The target is Jumonji/ARID domain-containing protein 1D, from Amniota; the sequence shown may be one domain of it.

Target sequence: GSSGSSGHSSAQFIDSYICQVCSRGDEDDKLLFCDGCDDNYHIFCLLPPLPEIPRGIWRCPKCILAECKQPPEAFGFEQATQEYSLSGPSSG

Starting binder, a 93-residue minibinder: PEARLIRRVMRVMRKIRMNLRAIRMMVRMHRRGRMHLSAEMLRMLIKVLRLDRMRTERYLEVIEEERIRESLRRLIEDLEEAIREVRELLANQ

The predicted pose of the binder on its target:
């Protein structure tokens, strides 16, 4: 039906956060934000599923794949690491 | 690099602050009788606030820049207060 020109409410400017896999916003304590693209995913909708919300930064498989395609120095994978190790370990 | 992470965190913090400001406005209007917030709407607002708080807490675990950490702590505090306010309204339904 195309009734009601006032079909949207003031909640429209508040994101309702939904999983990109199942398009549902239930089980919100299991919704995870991707820090690469800002999409939400239920941890049980991932492949493989995660047993709990990871701590810190998490990136979805789409973003990980996009990052993996970029660096030529990473073609041998962990070859010339970009994590700078200072010359020799320093004693603390 | 870390600069990209910081820019993303700042953008997300801005979005969360917009949500928070909008929700506080809605609560104020409801308390003054200028807007009615249904129980379903109140539960939605609590969901948004809780998810925003969880994300903010995760950023606090990884961000080292002290100015940003202070802003994250303050945002968490504001989110907790807003959750309490919306829960009060829901309990009165």
């Amino acid at each position: 039906g195309s009734s009601g020109s006032s079909g949207h409410s003031s909640a429209q400017f508040i994101d309702s956060y939904i999983c990109q896999v199942c398009s549902r916003g239930d089980e919100d304590d299991k919704l995870l934000f991707c820090d690469g693209c800002d999409d939400n995913y239920h941890i049980f909708c991932l492949l493989p599923p995660l047993p709990e919300i990871p701590r810190g930064i998490w990136r979805c498989p789409k973003c990980i794949l996009a990052e993996c395609k970029q660096p030529p120095e990473a073609f041998g994978f962990e070859q010339a690491t970009q994590e700078y190790s200072l010359s020799g370990p320093s004693s603390g | 690099p870390e600069a990209r992470l910081i820019r993303r965190v700042m953008r997300v913090m801005r979005k969360i602050r917009m949500n928070l400001r909008a929700i506080r406005m809605m609560v104020r209007m409801h308390r003054r009788g200028r807007m009615h917030l249904s129980a379903e709407m109140l539960r939605m607002l609590i969901k948004v606030l809780r998810l925003d708080r969880m994300r903010t807490e995760r950023y606090l675990e990884v961000i080292e820049e002290e100015r940003i950490r202070e802003s994250l702590r303050r945002l968490i505090e504001d989110l907790e207060e807003a959750i309490r306010e919306v829960r009060e309204l829901l309990a009165n339904q």

Every structure, contact and outcome below is computed by a model, and none has been measured in an experiment.

Candidate 1: R34M

R34 sits in the loop of the binder, and the substitution replaces its long, positively charged side chain with uncharged, flexible methionine. The model finds no reliable placement for the starting binder on the target, so R34 has no contacts to describe.

Relative to the parent sequence, R34M is predicted to leave complex formation about as it was. M34 has no dependable placement either, so the contacts cannot explain the result. The parent sequence keeps R34.

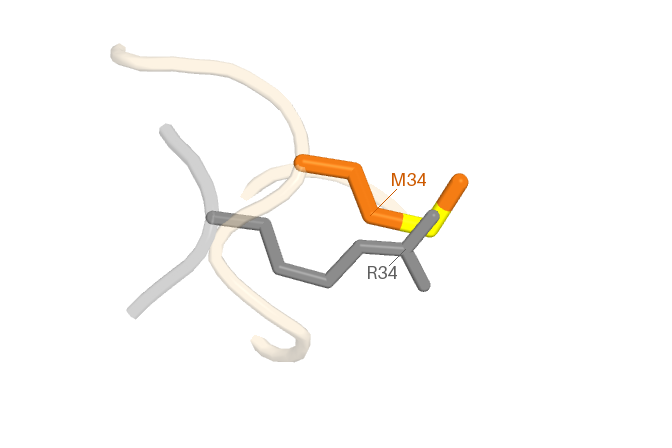
R34M in close-up, with the old side chain in gray and the new one in orange; no target residue (these would be blue) is close enough to be drawn. These views use one predicted model apiece and draw its polar contacts as dashes; some don't hold up in repeat predictions, and the text doesn't count them.

Candidate 2: M54R

M54 lies on helix 2 of the binder. The substitution exchanges a neutral, greasy side chain for a long, positively charged one. M54 has no settled contacts, because the parent sequence still lacks a reliable pose.

The M54R variant of the binder is predicted to gain affinity. The model now places the complex, with the R54 side chain hydrogen-bonding to the backbone of target residues D28, D29 and L31 and resting against I53. Arginine can form several hydrogen bonds at once, which methionine cannot, and this probably helps. R54 is carried forward.

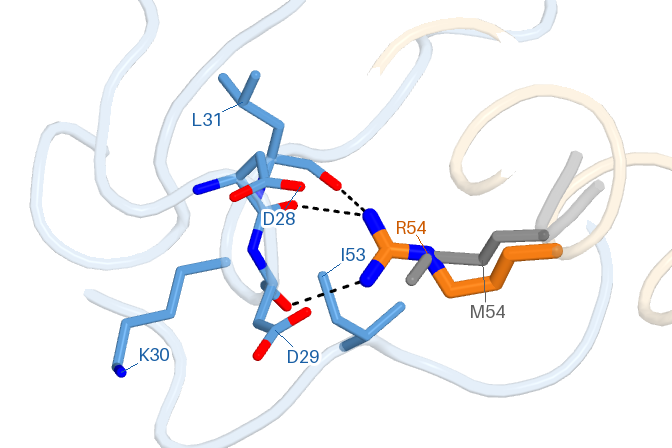
M54R in close-up, with target residues D28, D29, K30, L31 and I53.

Candidate 3: V48Q

V48, also on helix 2, nestles against I14, in a target helix, and Y17, in a target loop. Glutamine is longer than valine and ends in a polar amide.

The predicted change in binding for V48Q is a decrease. The model no longer finds a reliable pose, so Q48 has no contacts to compare. A likely reason is that a polar group is poorly suited to a spot where valine meets largely hydrophobic neighbors. The parent sequence keeps V48.

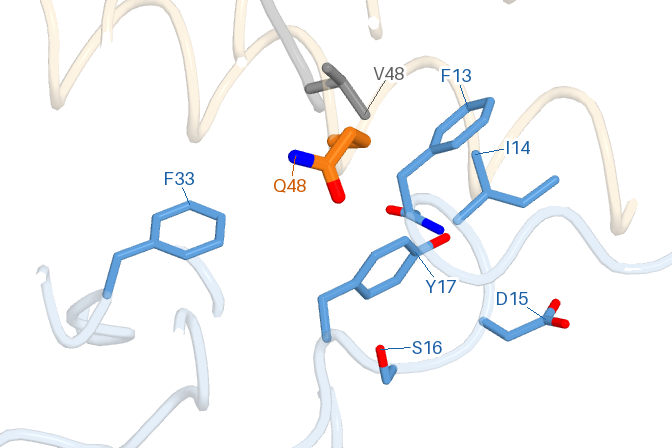
V48Q in close-up, with target residues F13, I14, D15, S16, Y17 and F33.

Candidate 4: L51Y

L51 is on the same helix, in contact with target residues Y17, D28, L31 and F33. Tyrosine brings a bulkier aromatic ring and a polar hydroxyl.

In this binder, L51Y is predicted to reduce binding. The reliable pose disappears, and the contacts of L51 go with it. The larger, partly polar side chain may not fit where leucine does. L51 stays.

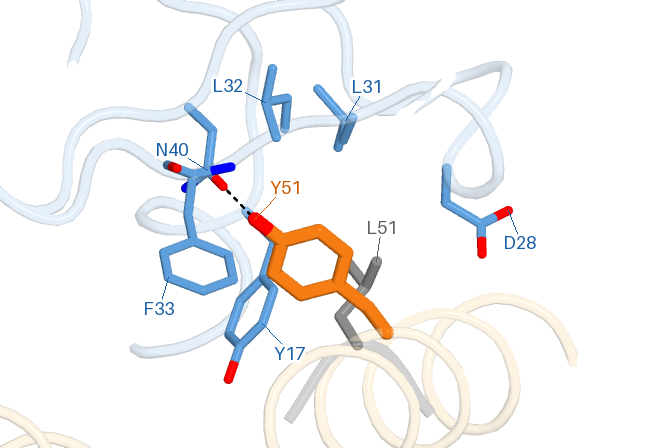
L51Y in close-up, with target residues Y17, D28, L31, L32, F33 and N40.

Candidate 5: E61N

E61 is further along helix 2, at the edge of the interface, with only light contact to the target's R55 and G56. Asparagine is shorter and carries no charge.

The predicted annotation for E61N is affinity-neutral. N61 keeps a slight touch on the target's R55 and loses G56, while the binder's L45 loses its contact with I14. A position with so little contact probably has little to lose. E61 is retained.

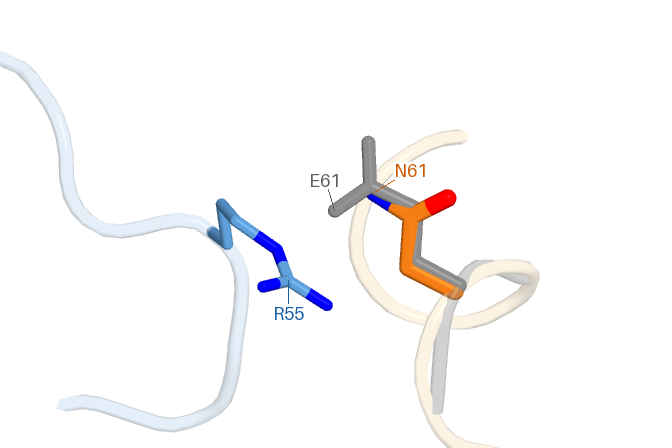
E61N in close-up, the old binder laid onto the new pose, with target residue R55.

Candidate 6: R55K and R58H

Two substitutions on helix 2 arrive together. The binder's R55 rests against F33, hydrogen-bonds through its side chain to the backbone of C34, and forms salt bridges with D35 and D38. The binder's R58 hydrogen-bonds through its side chain to the backbone of P54 and G56.

Together, R55K and R58H in the binder are predicted to strengthen binding to the target by a large margin. The pose shifts. K55 now lies against Y17 and F33, and H58 hydrogen-bonds to D35 while touching D35 and G56. Elsewhere, R8 on helix 1 gains side-chain hydrogen bonds to the backbone of C34 and C37, whereas K15 loses its salt bridge with D38, N19 its hydrogen bond to Y17, and V48 its contact with Y17.

The new R8 bonds may contribute, but neither substitution can be credited separately. Both are carried forward.

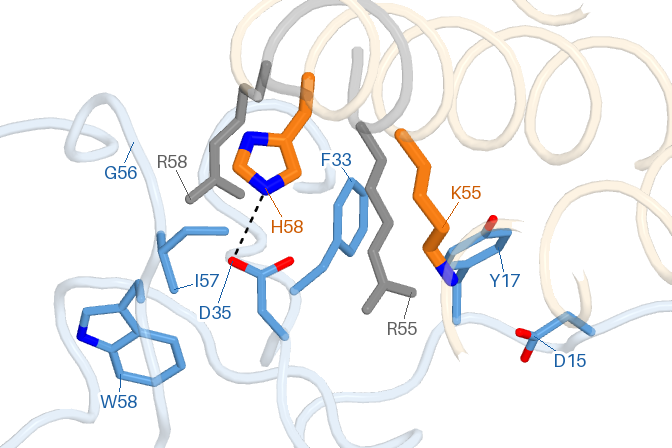
R55K and R58H in close-up, with target residues D15, Y17, F33, D35, G56, I57 and W58.

Candidate 7: L51H

Position 51 returns, now in the new parent sequence, where L51 touches Y17, D28 and F33. Histidine is a polar aromatic side chain.

Relative to the parent sequence, L51H is predicted to disfavor complex formation strongly. No reliable pose remains. As with tyrosine, a polar ring seems a poor substitute for leucine beside Y17 and F33. L51 stays.

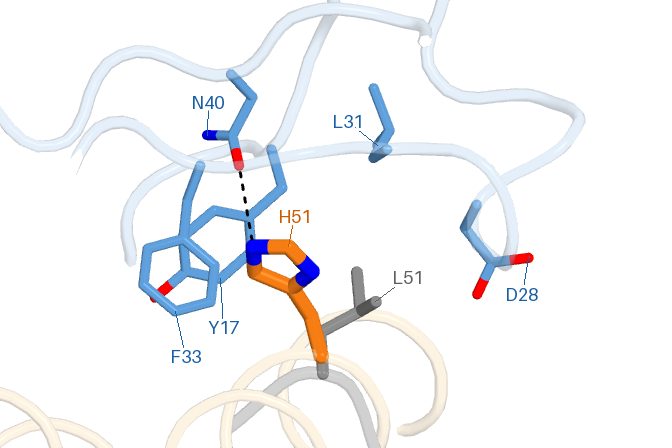
L51H in close-up, with target residues Y17, D28, L31, F33 and N40.

Candidate 8: D52I and R54M

D52 hydrogen-bonds to the target's Y17. Two residues along helix 2, R54 hydrogen-bonds through its side chain to the backbone of D28, D29 and L31 and rests against F33. Both substitutions replace a charged side chain with a hydrophobic one.

The variant of the binder with D52I and R54M is predicted to lose much of its affinity. The model cannot place it reliably. Neither new side chain can replace the lost hydrogen bonds, which is a plausible cause, but the pair does not show which loss matters more. D52 and R54 both stay.

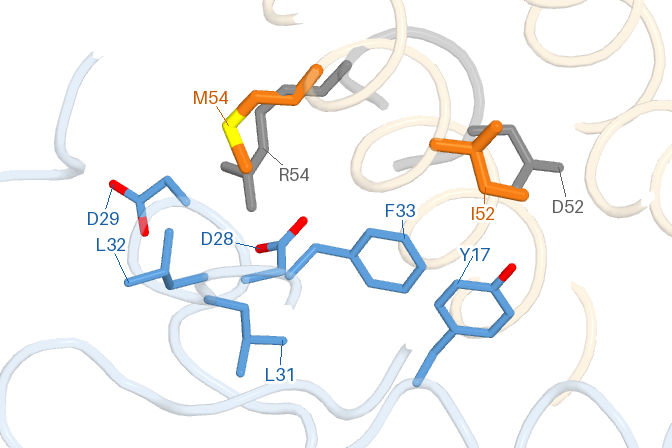
D52I and R54M in close-up, with target residues Y17, D28, D29, L31, L32 and F33.

Candidate 9: R54T

Here R54 changes alone. It has the same contacts as before: hydrogen bonds to the backbone of D28, D29 and L31, and contact with F33. Threonine is much shorter and uncharged.

The predicted change in binding for R54T is a decrease. T54 still touches F33, but the hydrogen bonds to the strand and loop backbone are gone. Threonine is probably too short to replace them. R54 remains in the parent sequence.

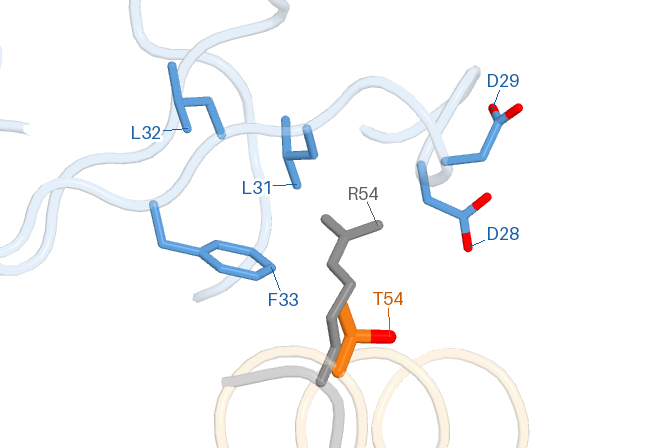
R54T in close-up, with target residues D28, D29, L31, L32 and F33.

Candidate 10: V48F

V48 now touches I14 only. Phenylalanine is hydrophobic like valine, but larger and aromatic.

In this binder, V48F is predicted not to alter binding appreciably. F48 trades contact with I14 for contact with Y17. One hydrophobic contact replaces another, which may be why little changes. The parent sequence keeps V48.

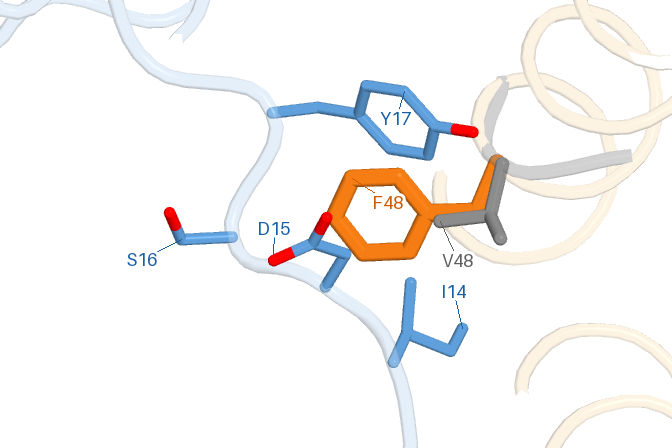
V48F in close-up, with target residues I14, D15, S16 and Y17.

Candidate 11: N19H

N19 is on helix 1, only lightly touching F13, I14 and D15 of the target helix. Histidine is larger and aromatic, yet can still hydrogen-bond.

The predicted annotation for N19H is affinity-enhancing. H19 lies against F13 and hydrogen-bonds to S16, and K15 regains a salt bridge with D38. An aromatic ring beside F13 likely suits this spot better than a small amide. H19 is carried forward.

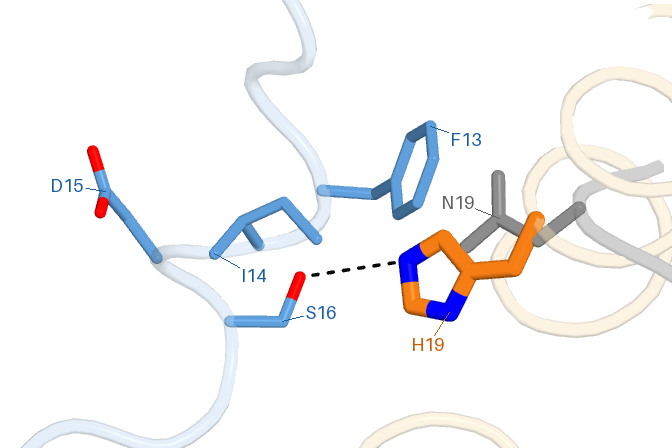
N19H in close-up, with target residues F13, I14, D15 and S16.

Candidate 12: V48F

The same substitution is tried again, now with H19 in the parent sequence. V48 here touches both F13 and I14.

V48F in this binder is predicted to weaken binding to the target by a large margin. F48 keeps F13 and I14 and adds Y17, but A22 on helix 1 loses its contact with F13. The larger ring may crowd its surroundings, though the contacts hardly account for so large a drop. V48 stays.

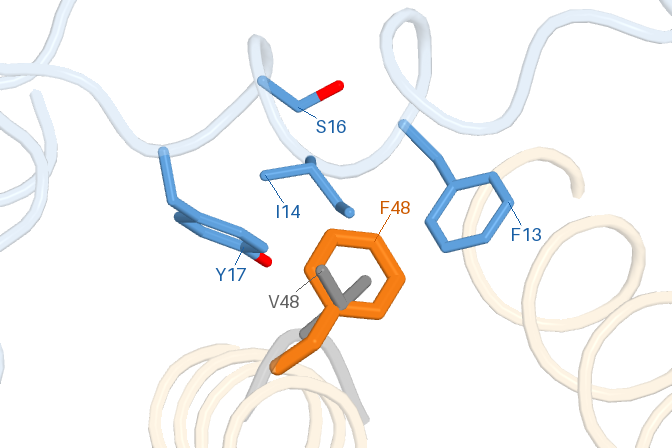
V48F in close-up, with target residues F13, I14, S16 and Y17.

Candidate 13: M44R, V48F, D52E and V62L

Four substitutions on helix 2 come together. M44 touches I14; V48 touches F13 and I14; D52 hydrogen-bonds to Y17 and lies against it; V62 touches I57.

Relative to the parent sequence, the set is predicted to favor complex formation. R44 forms a salt bridge with D15, F48 adds Y17 to its contacts, E52 keeps both interactions with Y17, and L62 reaches G56 as well as I57. M26 gains contact with A11; L45 exchanges F13 for I14; H58 loses G56.

The added charge pairing and hydrophobic contact may help, but no single substitution earns the credit. All four are carried forward.

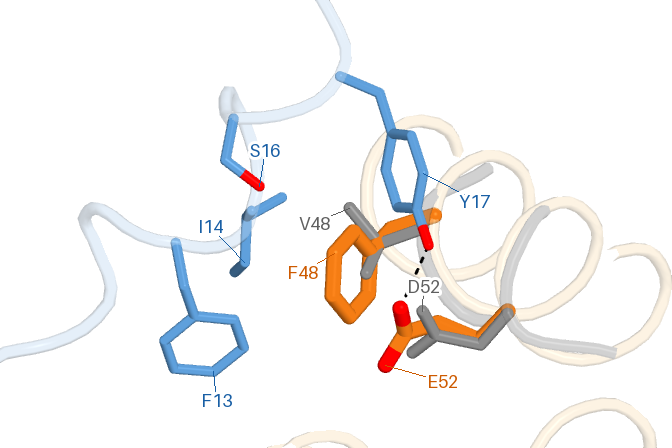
V48F and D52E in close-up, with target residues F13, I14, S16 and Y17.

Candidate 14: E52Q

E52 hydrogen-bonds to Y17 and lies against it. Glutamine is nearly the same size but has no charge.

The E52Q variant of the binder is predicted to lose affinity. Q52 keeps both interactions with Y17, while R54 loses its hydrogen bond to the backbone of D29 and K55 its contact with Y17. Losing the negative charge may disturb these positively charged neighbors. E52 stays.

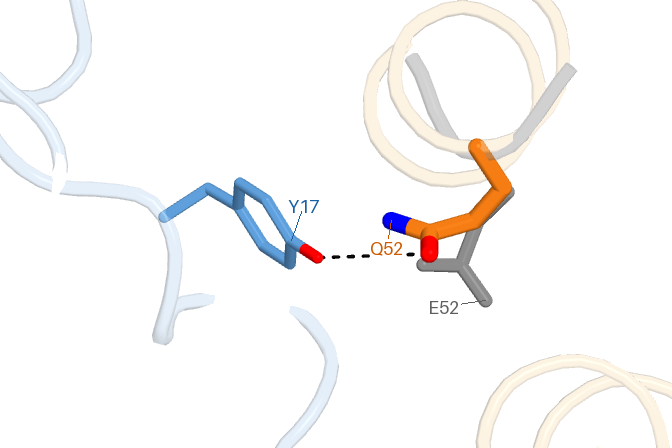
E52Q in close-up, with target residue Y17.

Candidate 15: M26E

M26, on helix 1, touches A11 and I14. Glutamate replaces a hydrophobic side chain with a negatively charged one.

The predicted change in binding for M26E is none of note. The pose shifts: E26 hydrogen-bonds to the side chain and backbone of S10 and rests against it, while R44 gains contact with I14. The new polar contacts may offset the lost hydrophobic ones. M26 is retained.

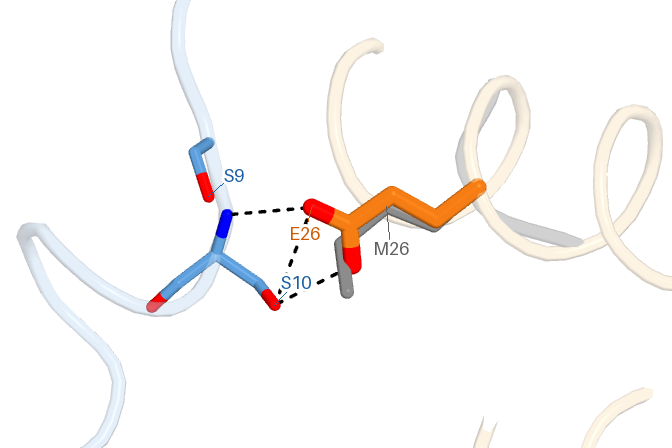
M26E in close-up, the old binder laid onto the new pose, with target residues S9 and S10.

Candidate 16: A22G and L51F

A22, on helix 1, touches F13. L51, on helix 2, touches Y17, D28 and F33. Glycine removes a small methyl group, and phenylalanine replaces leucine with a nonpolar ring.

In this binder, A22G and L51F together are predicted to reduce binding greatly. G22 has no steady contact. F51 touches Y17, L31 and F33 but not D28; R54 loses F33 and K55 loses Y17, although H58 gains F33. Glycine also tends to loosen helices, a possible factor, but the two effects cannot be separated. A22 and L51 stay.

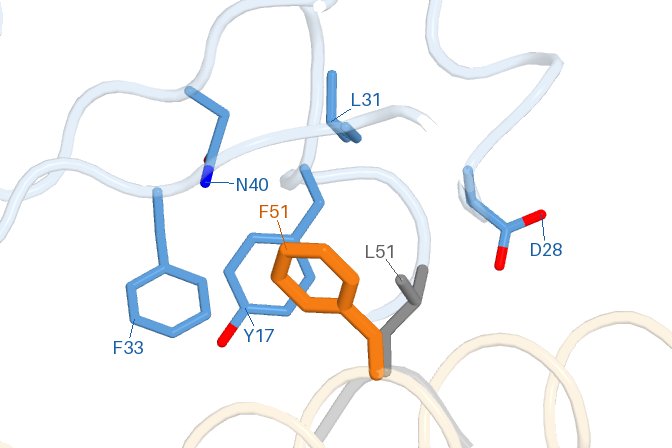
L51F in close-up, with target residues Y17, D28, L31, F33 and N40.

The overall best

The best design is the parent sequence left by candidate 13, predicted to bind far better than the starting binder. It carries N19H, M44R, V48F, M54R, R55K, R58H, D52E and V62L.

Final binder: PEARLIRRVMRVMRKIRMHLRAIRMMVRMHRRGRMHLSAEMLRRLIKFLRLERRKTEHYLELIEEERIRESLRRLIEDLEEAIREVRELLANQ

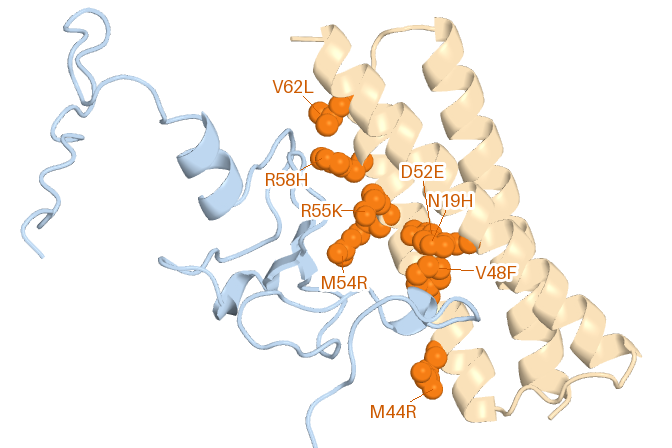
The whole final complex, with the target in pale blue, the binder in pale orange, and the side chains that differ from the start as orange spheres.

What this target wants from a binder

The predictions favor a two-helix surface that pairs hydrophobic contacts with well-placed charge. At position 51, leucine sits among Y17, D28 and F33; tyrosine and histidine both do worse, and phenylalanine fails alongside A22G, so aromatic replacements look risky.

Position 54 favors arginine, whose side chain hydrogen-bonds to the target's backbone around D29 and L31. Threonine alone is worse. Position 52 favors a negative charge beside Y17, since glutamine is worse even with its contacts kept.

Position 48 needs a hydrophobic side chain, and glutamine is worse. Phenylalanine there depends on its surroundings: neutral once, strongly unfavorable once, and part of a favorable set once. On helix 1, histidine at 19 suits F13 better than asparagine, and A22 also touches F13.

The acidic target residues D15, D35 and D38 are met by R44, by H58 and Y59, and by R8 and K15. These contacts look useful, but R44 and H58 arrived with other substitutions, and R8, K15 and Y59 were never varied. Positions 26, 34 and 61 tolerate the single changes tried. Above all, avoid removing the charge at 52 or 54, or placing a polar side chain at 48 or 51.